Q: The starting design is a nanobody against an HTH cro/C1-type domain-containing protein from Sphingobacterium.

Target: MKSQISTKDLRHLRSKLPHGSIKKIAEDLSLDQSTISKVLSGDFFNEAVIDAAIRIVEERNSKIENWKNRMSNL

Nanobody: QVQLAESGGGLVQPGGSLRLSCSASGGSFSIDMAGWYRQAPGKQRELVASIIGKGRLYTNYADSVKGRFTISRDNVEKRVYLEMNNLKPEDTAVYYCNAWIGDVDYWGQGTQVTVSS

Predicted complex (target, then binder):
Amino acid sequence: MKSQISTKDLRHLRSKLPHGSIKKIAEDLSLDQSTISKVLSGDFFNEAVIDAAIRIVEERNSKIENWKNRMSNL
Amino acid sequence: QVQLAESGGGLVQPGGSLRLSCSASGGSFSIDMAGWYRQAPGKQRELVASIIGKGRLYTNYADSVKGRFTISRDNVEKRVYLEMNNLKPEDTAVYYCNAWIGDVDYWGQGTQVTVSS
Repeated sequence: MKSQISTKDLRHLRSKLPHGSIKKIAEDLSLDQSTISKVLSGDFFNEAVIDAAIRIVEERNSKIENWKNRMSNL
Repeated sequence: QVQLAESGGGLVQPGGSLRLSCSASGGSFSIDMAGWYRQAPGKQRELVASIIGKGRLYTNYADSVKGRFTISRDNVEKRVYLEMNNLKPEDTAVYYCNAWIGDVDYWGQGTQVTVSS
């Protein structure tokens, strides 16, 4: 599909997700874990699921950067 | 056995409207995810709109139809709809309904939409 996230992009996103992320996204969106899994595998496109997954990765990266900054001031 | 049937296609002038309907039959089930795809002659099939969820619903649209098309679903009647407004010649295609029921995806046979003067 011409304007959607590629399978390669989805594999990259999945590789960055912490353990338990599918369950968390399912709980946050009130969807089945199997639905989340199908979207992240590229079987079915859904922006809300992809956005939620990206947000998890961004939050983790932000936390790590905050920790690095705090450690550098010790 | 589950079967999907599309209806509502036809010939319409530019700027016109059509409402496509997809009905699922053949048992007691729930539709987990559904979508509308289209394929014009000589082109690949493309996603037009999709919908997931049971209570809160999450929809997506191809950029080319955003603001003009609306996907919706009737959980009670097991129907999925595509309301198409301000139709353009480039919307001409065969439109297919797709629905995921459990872990199996199902496809309708398609309905022709032709937008021409």

How does it sit?

A: Every structure and binding effect here is computed rather than measured. Numbering is sequential along each chain, without an antibody scheme.

In CDR2, Ser50 rests on target Phe44, Ile52 on target Leu31, Phe44 and Asn46, and Tyr58 on target Leu29, Leu31 and Ala48. Framework Asn60 hydrogen-bonds to target Asn46 and Glu47. CDR1's Met33 and CDR3's Trp100 both meet target Lys38 and Phe44, and binder Asp103 forms a salt bridge with that lysine.

Q: Is the p.Ser50Arg mutant a stronger binder or a weaker one?

A: Far weaker, by prediction. Binder Ser50 lies against target Phe44 and hydrogen-bonds to the backbone of target Phe45. With arginine, no reliable binding arrangement emerges, probably because the long, charged side chain lacks room. The starting design remains the baseline.

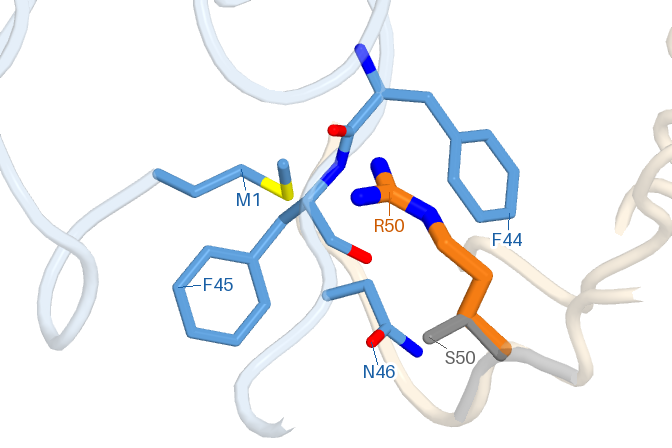
The p.Ser50Arg replacement overlaid on the earlier pose, old side chain gray and new orange, with target Phe44, Phe45 and Asn46 in blue. Throughout, dashed lines are the polar contacts of just the one model drawn; the text counts only contacts that most of the models share.

Q: Does p.Ile51Val + p.Ile52Arg + p.Gly53Tyr improve binding?

A: No, predicted binding is much worse, so all three are dropped. Binder Ile51 and Gly53 only graze the target, whereas Ile52 sits against target Leu31 and Phe44. Burying a charge there could be costly, but the mutant's placement is uncertain and no single replacement can be blamed.

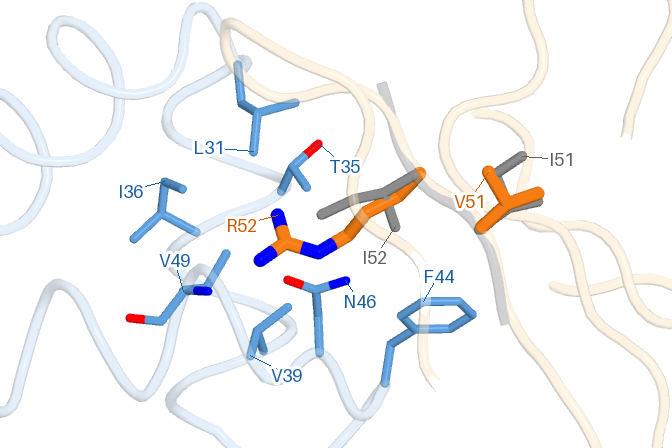
The p.Ile52Arg and p.Ile51Val replacements overlaid near target Leu31, Phe44 and Asn46.

Q: Is binding impaired by p.Ser50Thr + p.Ile51Phe + p.Ile52Leu?

A: Not at all; it is predicted to be enhanced, and this becomes the baseline. Thr50 stays on target Phe44 without serine's hydrogen bond, Phe51 only brushes that ring, and Leu52 adds target Thr35 to isoleucine's contacts. Binder Tyr58 gains a backbone hydrogen bond to target Asn46, binder Met33 leaves target Thr35, and a close approach between the two chains' negatively charged Asp32 residues disappears. Which replacement helps is unresolved.

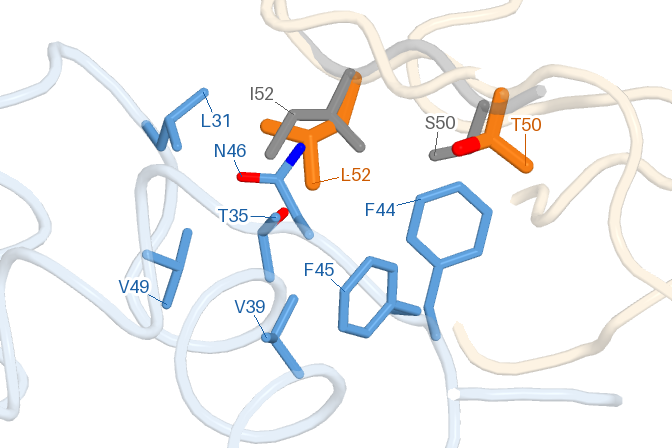
The p.Ile52Leu and p.Ser50Thr replacements with target Leu31, Thr35 and Phe44.

Q: Does the p.Tyr58Asp mutant hold on as well as this baseline?

A: No, it is expected to hold on far less well and is discarded. Tyr58 covers target Leu29, Leu31 and Ala48 and hydrogen-bonds to that Leu29's backbone. Short, charged aspartate seems ill suited to this greasy patch, and no convincing complex forms.

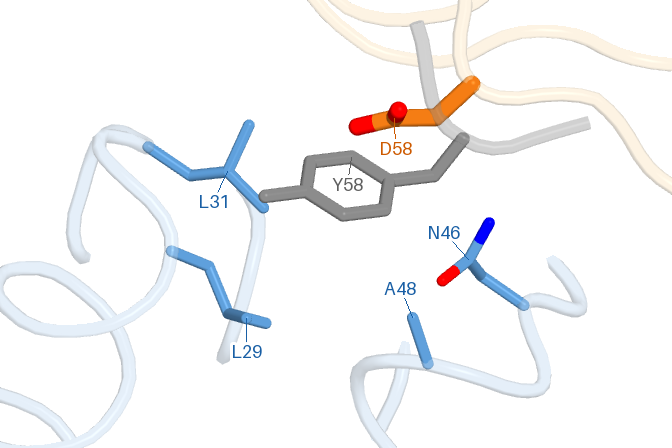
The p.Tyr58Asp replacement overlaid near target Leu29, Leu31 and Ala48.

Q: Does p.Met33Phe + p.Tyr58Thr + p.Trp100Asp make the association less stable?

A: Yes, far less stable as modelled, so the baseline stands. The binder gives up Tyr58's ring and alters both residues lying against target Lys38 and Phe44. Lost nonpolar packing is a plausible cause, but the effects cannot be separated and the new contacts are uncertain.

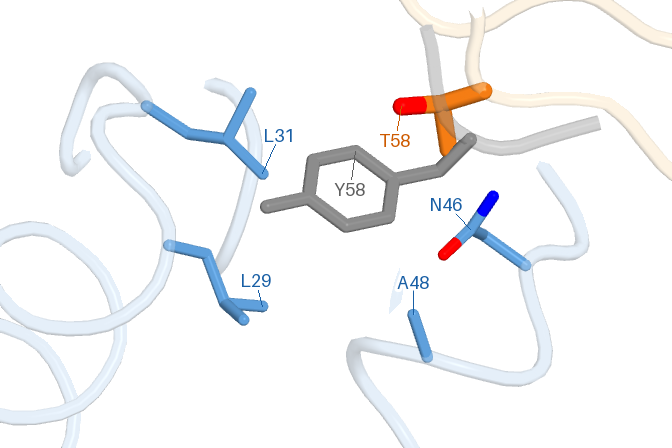
The p.Tyr58Thr replacement overlaid near target Leu29, Leu31 and Ala48.

Q: Is p.Leu52Gln stronger or weaker than the baseline?

A: Much weaker in the prediction, so leucine stays. Leu52 nestles among target Leu31, Thr35, Phe44 and Asn46, while the mutant has no dependable placement. Glutamine is similar in size but polar, suggesting that this site needs a hydrophobic occupant.

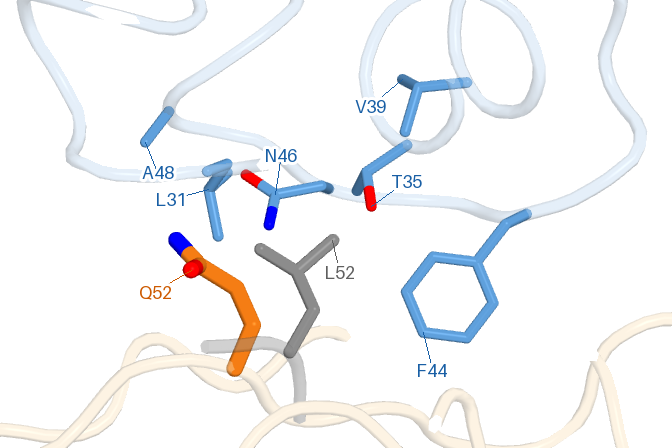
The p.Leu52Gln replacement with target Leu31, Thr35, Phe44 and Asn46.

Q: Does p.Leu52Ile + p.Trp100Phe + p.Asp103Gly improve binding?

A: No, it is computed to be roughly neutral and is not kept. Ile52 touches the same residues as leucine, and binder Met33 regains target Thr35. Phe100 keeps target Lys38 but loses target Asp43 and Phe44, while Gly103 forfeits the salt bridge. Gains and losses may cancel.

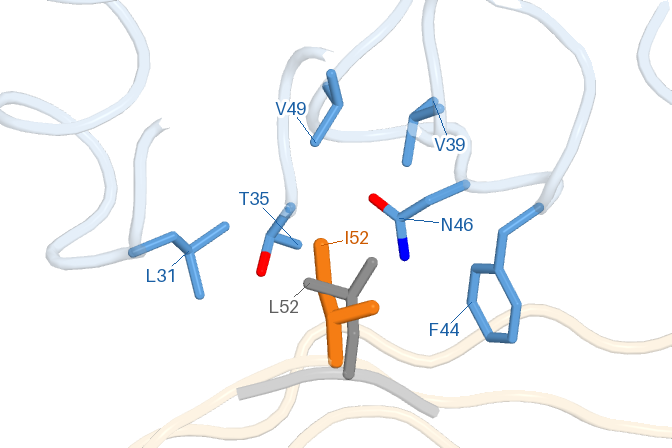
The p.Leu52Ile replacement with target Leu31, Thr35, Phe44 and Asn46.

Q: Is binding impaired by p.Leu52Pro?

A: Yes, severely, according to the prediction, and the baseline is unchanged. The mutant finds no clear seat. Proline probably cannot match leucine's reach to target Leu31 and Phe44, and its constrained backbone may distort CDR2.

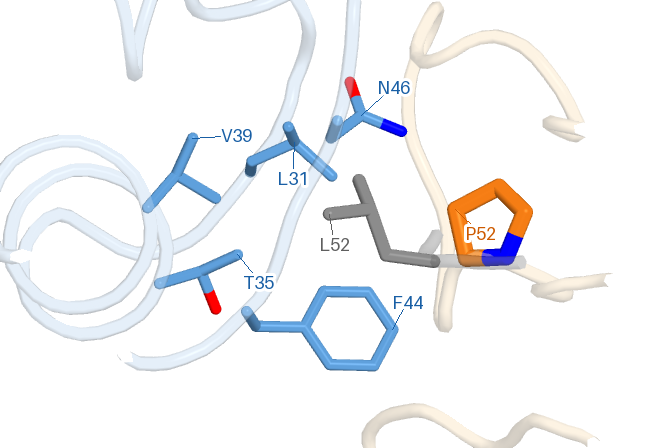
The p.Leu52Pro replacement overlaid near target Leu31, Thr35 and Phe44.

Q: Does the p.Asp103Pro mutant hold on as well as before?

A: Yes, about as well in the model, though it is not adopted. Binder Asp103's salt bridge with target Lys38 disappears, and proline makes no lasting contact. That charge pair appears dispensable.

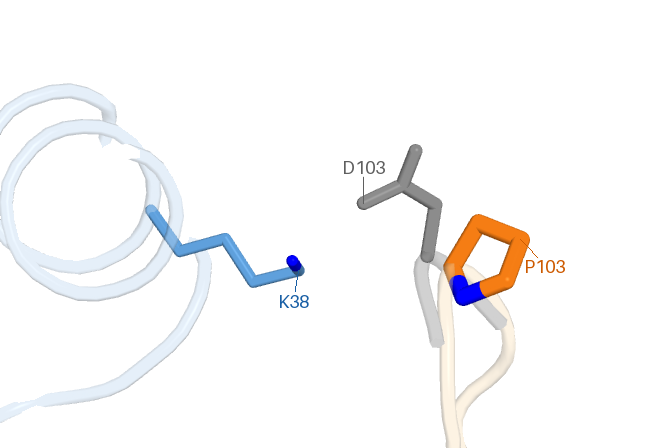
The p.Asp103Pro replacement with target Lys38.

Q: Does p.Gly53Tyr alone make the association less stable?

A: Yes, predicted stability falls sharply, so glycine stays. Gly53 merely skims target Leu31, yet the mutant cannot be placed reliably. The loop may need glycine's flexibility or lack space for a ring. This replacement could also suffice to explain the earlier triple mutant containing it.

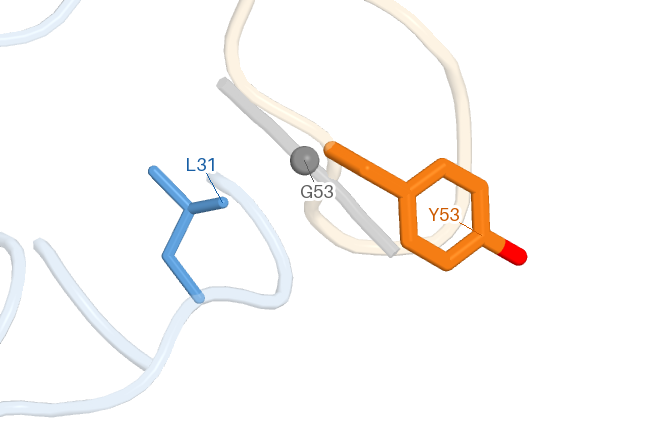
The p.Gly53Tyr replacement overlaid near target Leu31.

Q: Is p.Met33Tyr + p.Leu52Met + p.Tyr58Ile a stronger binder or a weaker one?

A: A far weaker one, as computed, and it is set aside. The original side chains cover target Lys38, Phe44, Leu31 and Leu29; the new ones yield no trustworthy arrangement. All remain largely hydrophobic, so shape or Tyr58's hydrogen bond may matter, though no cause is isolated.

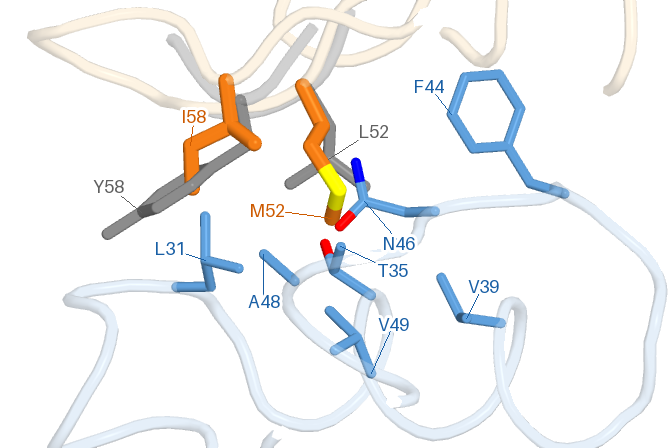
The p.Leu52Met and p.Tyr58Ile replacements overlaid near target Leu31, Phe44 and Ala48.

Q: Does p.Lys54Tyr improve binding?

A: No, modelled binding is far worse, and lysine is retained. In the baseline, CDR2's Lys54 forms a salt bridge with target Asp32. Tyrosine removes the charge and adds a bulky ring, either of which might explain why no well-defined complex emerges.

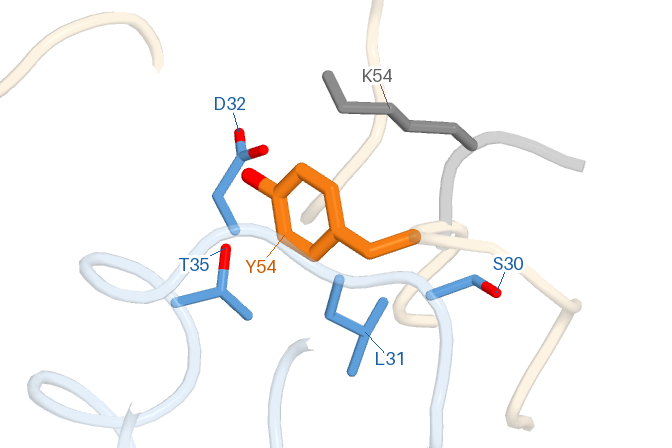
The p.Lys54Tyr replacement overlaid near target Ser30, Leu31 and Asp32.

Q: Is binding impaired by p.Leu52Ile alone?

A: No, predicted binding is enhanced, making this the baseline. The restored isoleucine meets target Leu31, Thr35, Phe44 and Asn46 just as leucine does, and binder Met33 recovers target Thr35. Branching nearer the backbone may fit better.

By inference, the earlier gain comes from Thr50, Phe51 or both, and p.Trp100Phe + p.Asp103Gly offsets isoleucine's benefit when they accompany it.

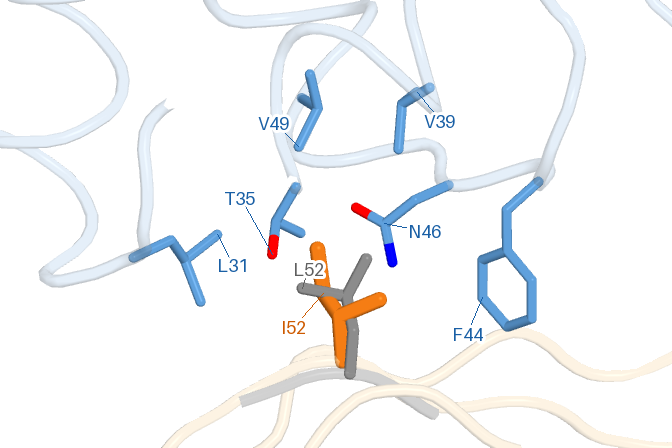
The p.Leu52Ile replacement among target Leu31, Thr35, Phe44 and Asn46.

Q: Does the p.Lys54Asn mutant hold on as well as that?

A: No, it is predicted to hold on less well and is dropped. The salt bridge with target Asp32 gives way to a glancing touch on target Ser30. Since both a small and a large neutral residue fall short, the positive charge probably matters.

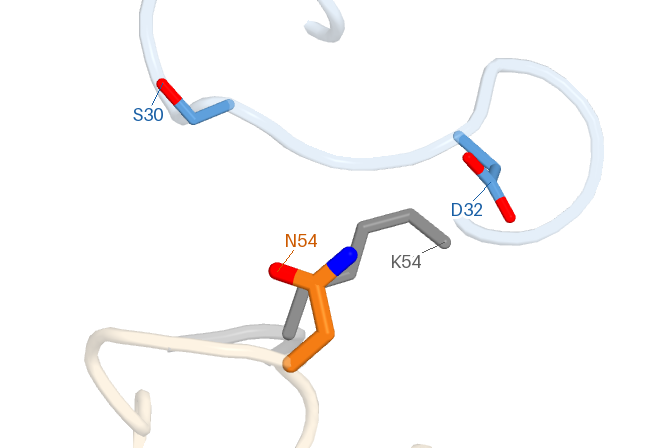
The p.Lys54Asn replacement with target Ser30 and Asp32.

Q: Does p.Ile52Ala make the association less stable?

A: Yes, much less stable in the model, so isoleucine stays. Alanine scarcely reaches target Leu31, Thr35, Phe44 and Asn46. The nanobody shifts, and its Asn60 loses hydrogen bonds to target Asn46 and Glu47. Ile52's bulk seems to keep the neighbouring interface aligned.

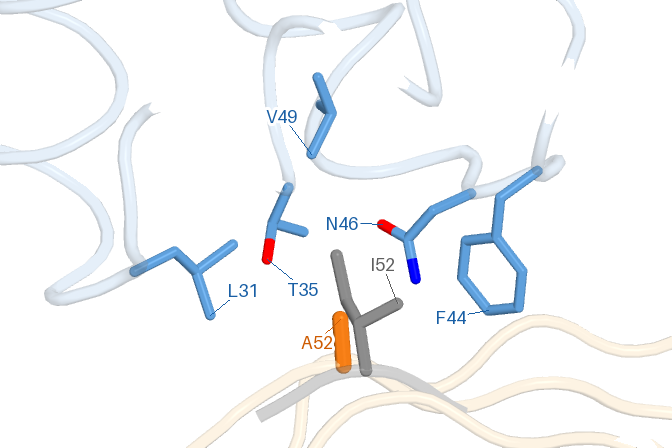
The p.Ile52Ala replacement with target Leu31, Thr35, Phe44 and Asn46.

Q: Is p.Asn98Tyr stronger or weaker than the baseline?

A: Stronger, by prediction, and it is kept. CDR3's Asn98 hardly reaches target Phe44, whereas tyrosine lies against it, plausibly adding favorable aromatic packing. Binder Trp100 trades target Asp43 and Phe44 for target Ser34, binder Asp105 gains a salt bridge with target Lys38, and binder Tyr58 loses target Leu31. These rearrangements may contribute too.

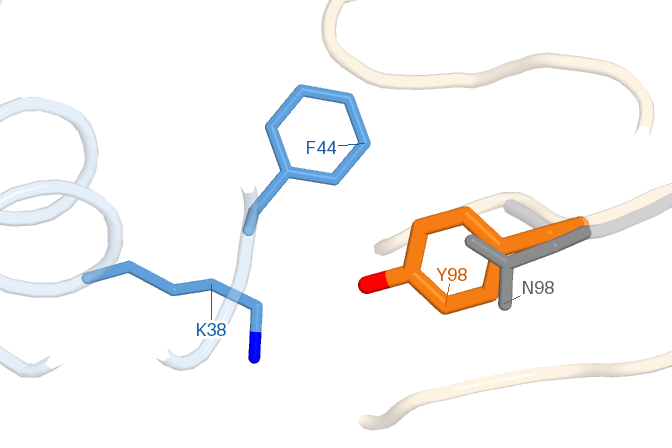
The p.Asn98Tyr replacement with target Lys38 and Phe44.

Q: Which design is best overall?

A: The one carrying p.Ser50Thr + p.Ile51Phe + p.Asn98Tyr. It is predicted to bind far better than the start, with a confidently modelled interface.

Final sequence: QVQLAESGGGLVQPGGSLRLSCSASGGSFSIDMAGWYRQAPGKQRELVATFIGKGRLYTNYADSVKGRFTISRDNVEKRVYLEMNNLKPEDTAVYYCYAWIGDVDYWGQGTQVTVSS

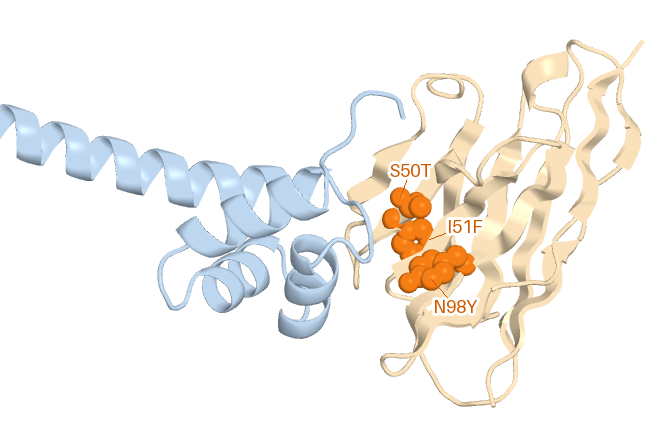
The whole final complex, target pale blue and binder pale orange, with side chains that differ from the start as orange spheres.

Q: What does this target want from a binder?

A: The predictions favor close packing around target Phe44, supplied by binder Met33, a small Thr50, an aromatic Tyr98 and a branched, hydrophobic Ile52. Around that core they favor Tyr58's ring against target Leu29 and Ala48, a positive Lys54 facing target Asp32, and Asn60 hydrogen-bonding to target Asn46 and Glu47. Binder Trp100 and Asp105 engage target Lys38, while binder position 103 tolerates losing its charge.

On the binder, they disfavor arginine at 50, polar, tiny or proline residues at 52, tyrosine in place of Gly53, neutral residues at 54 and aspartate at 58.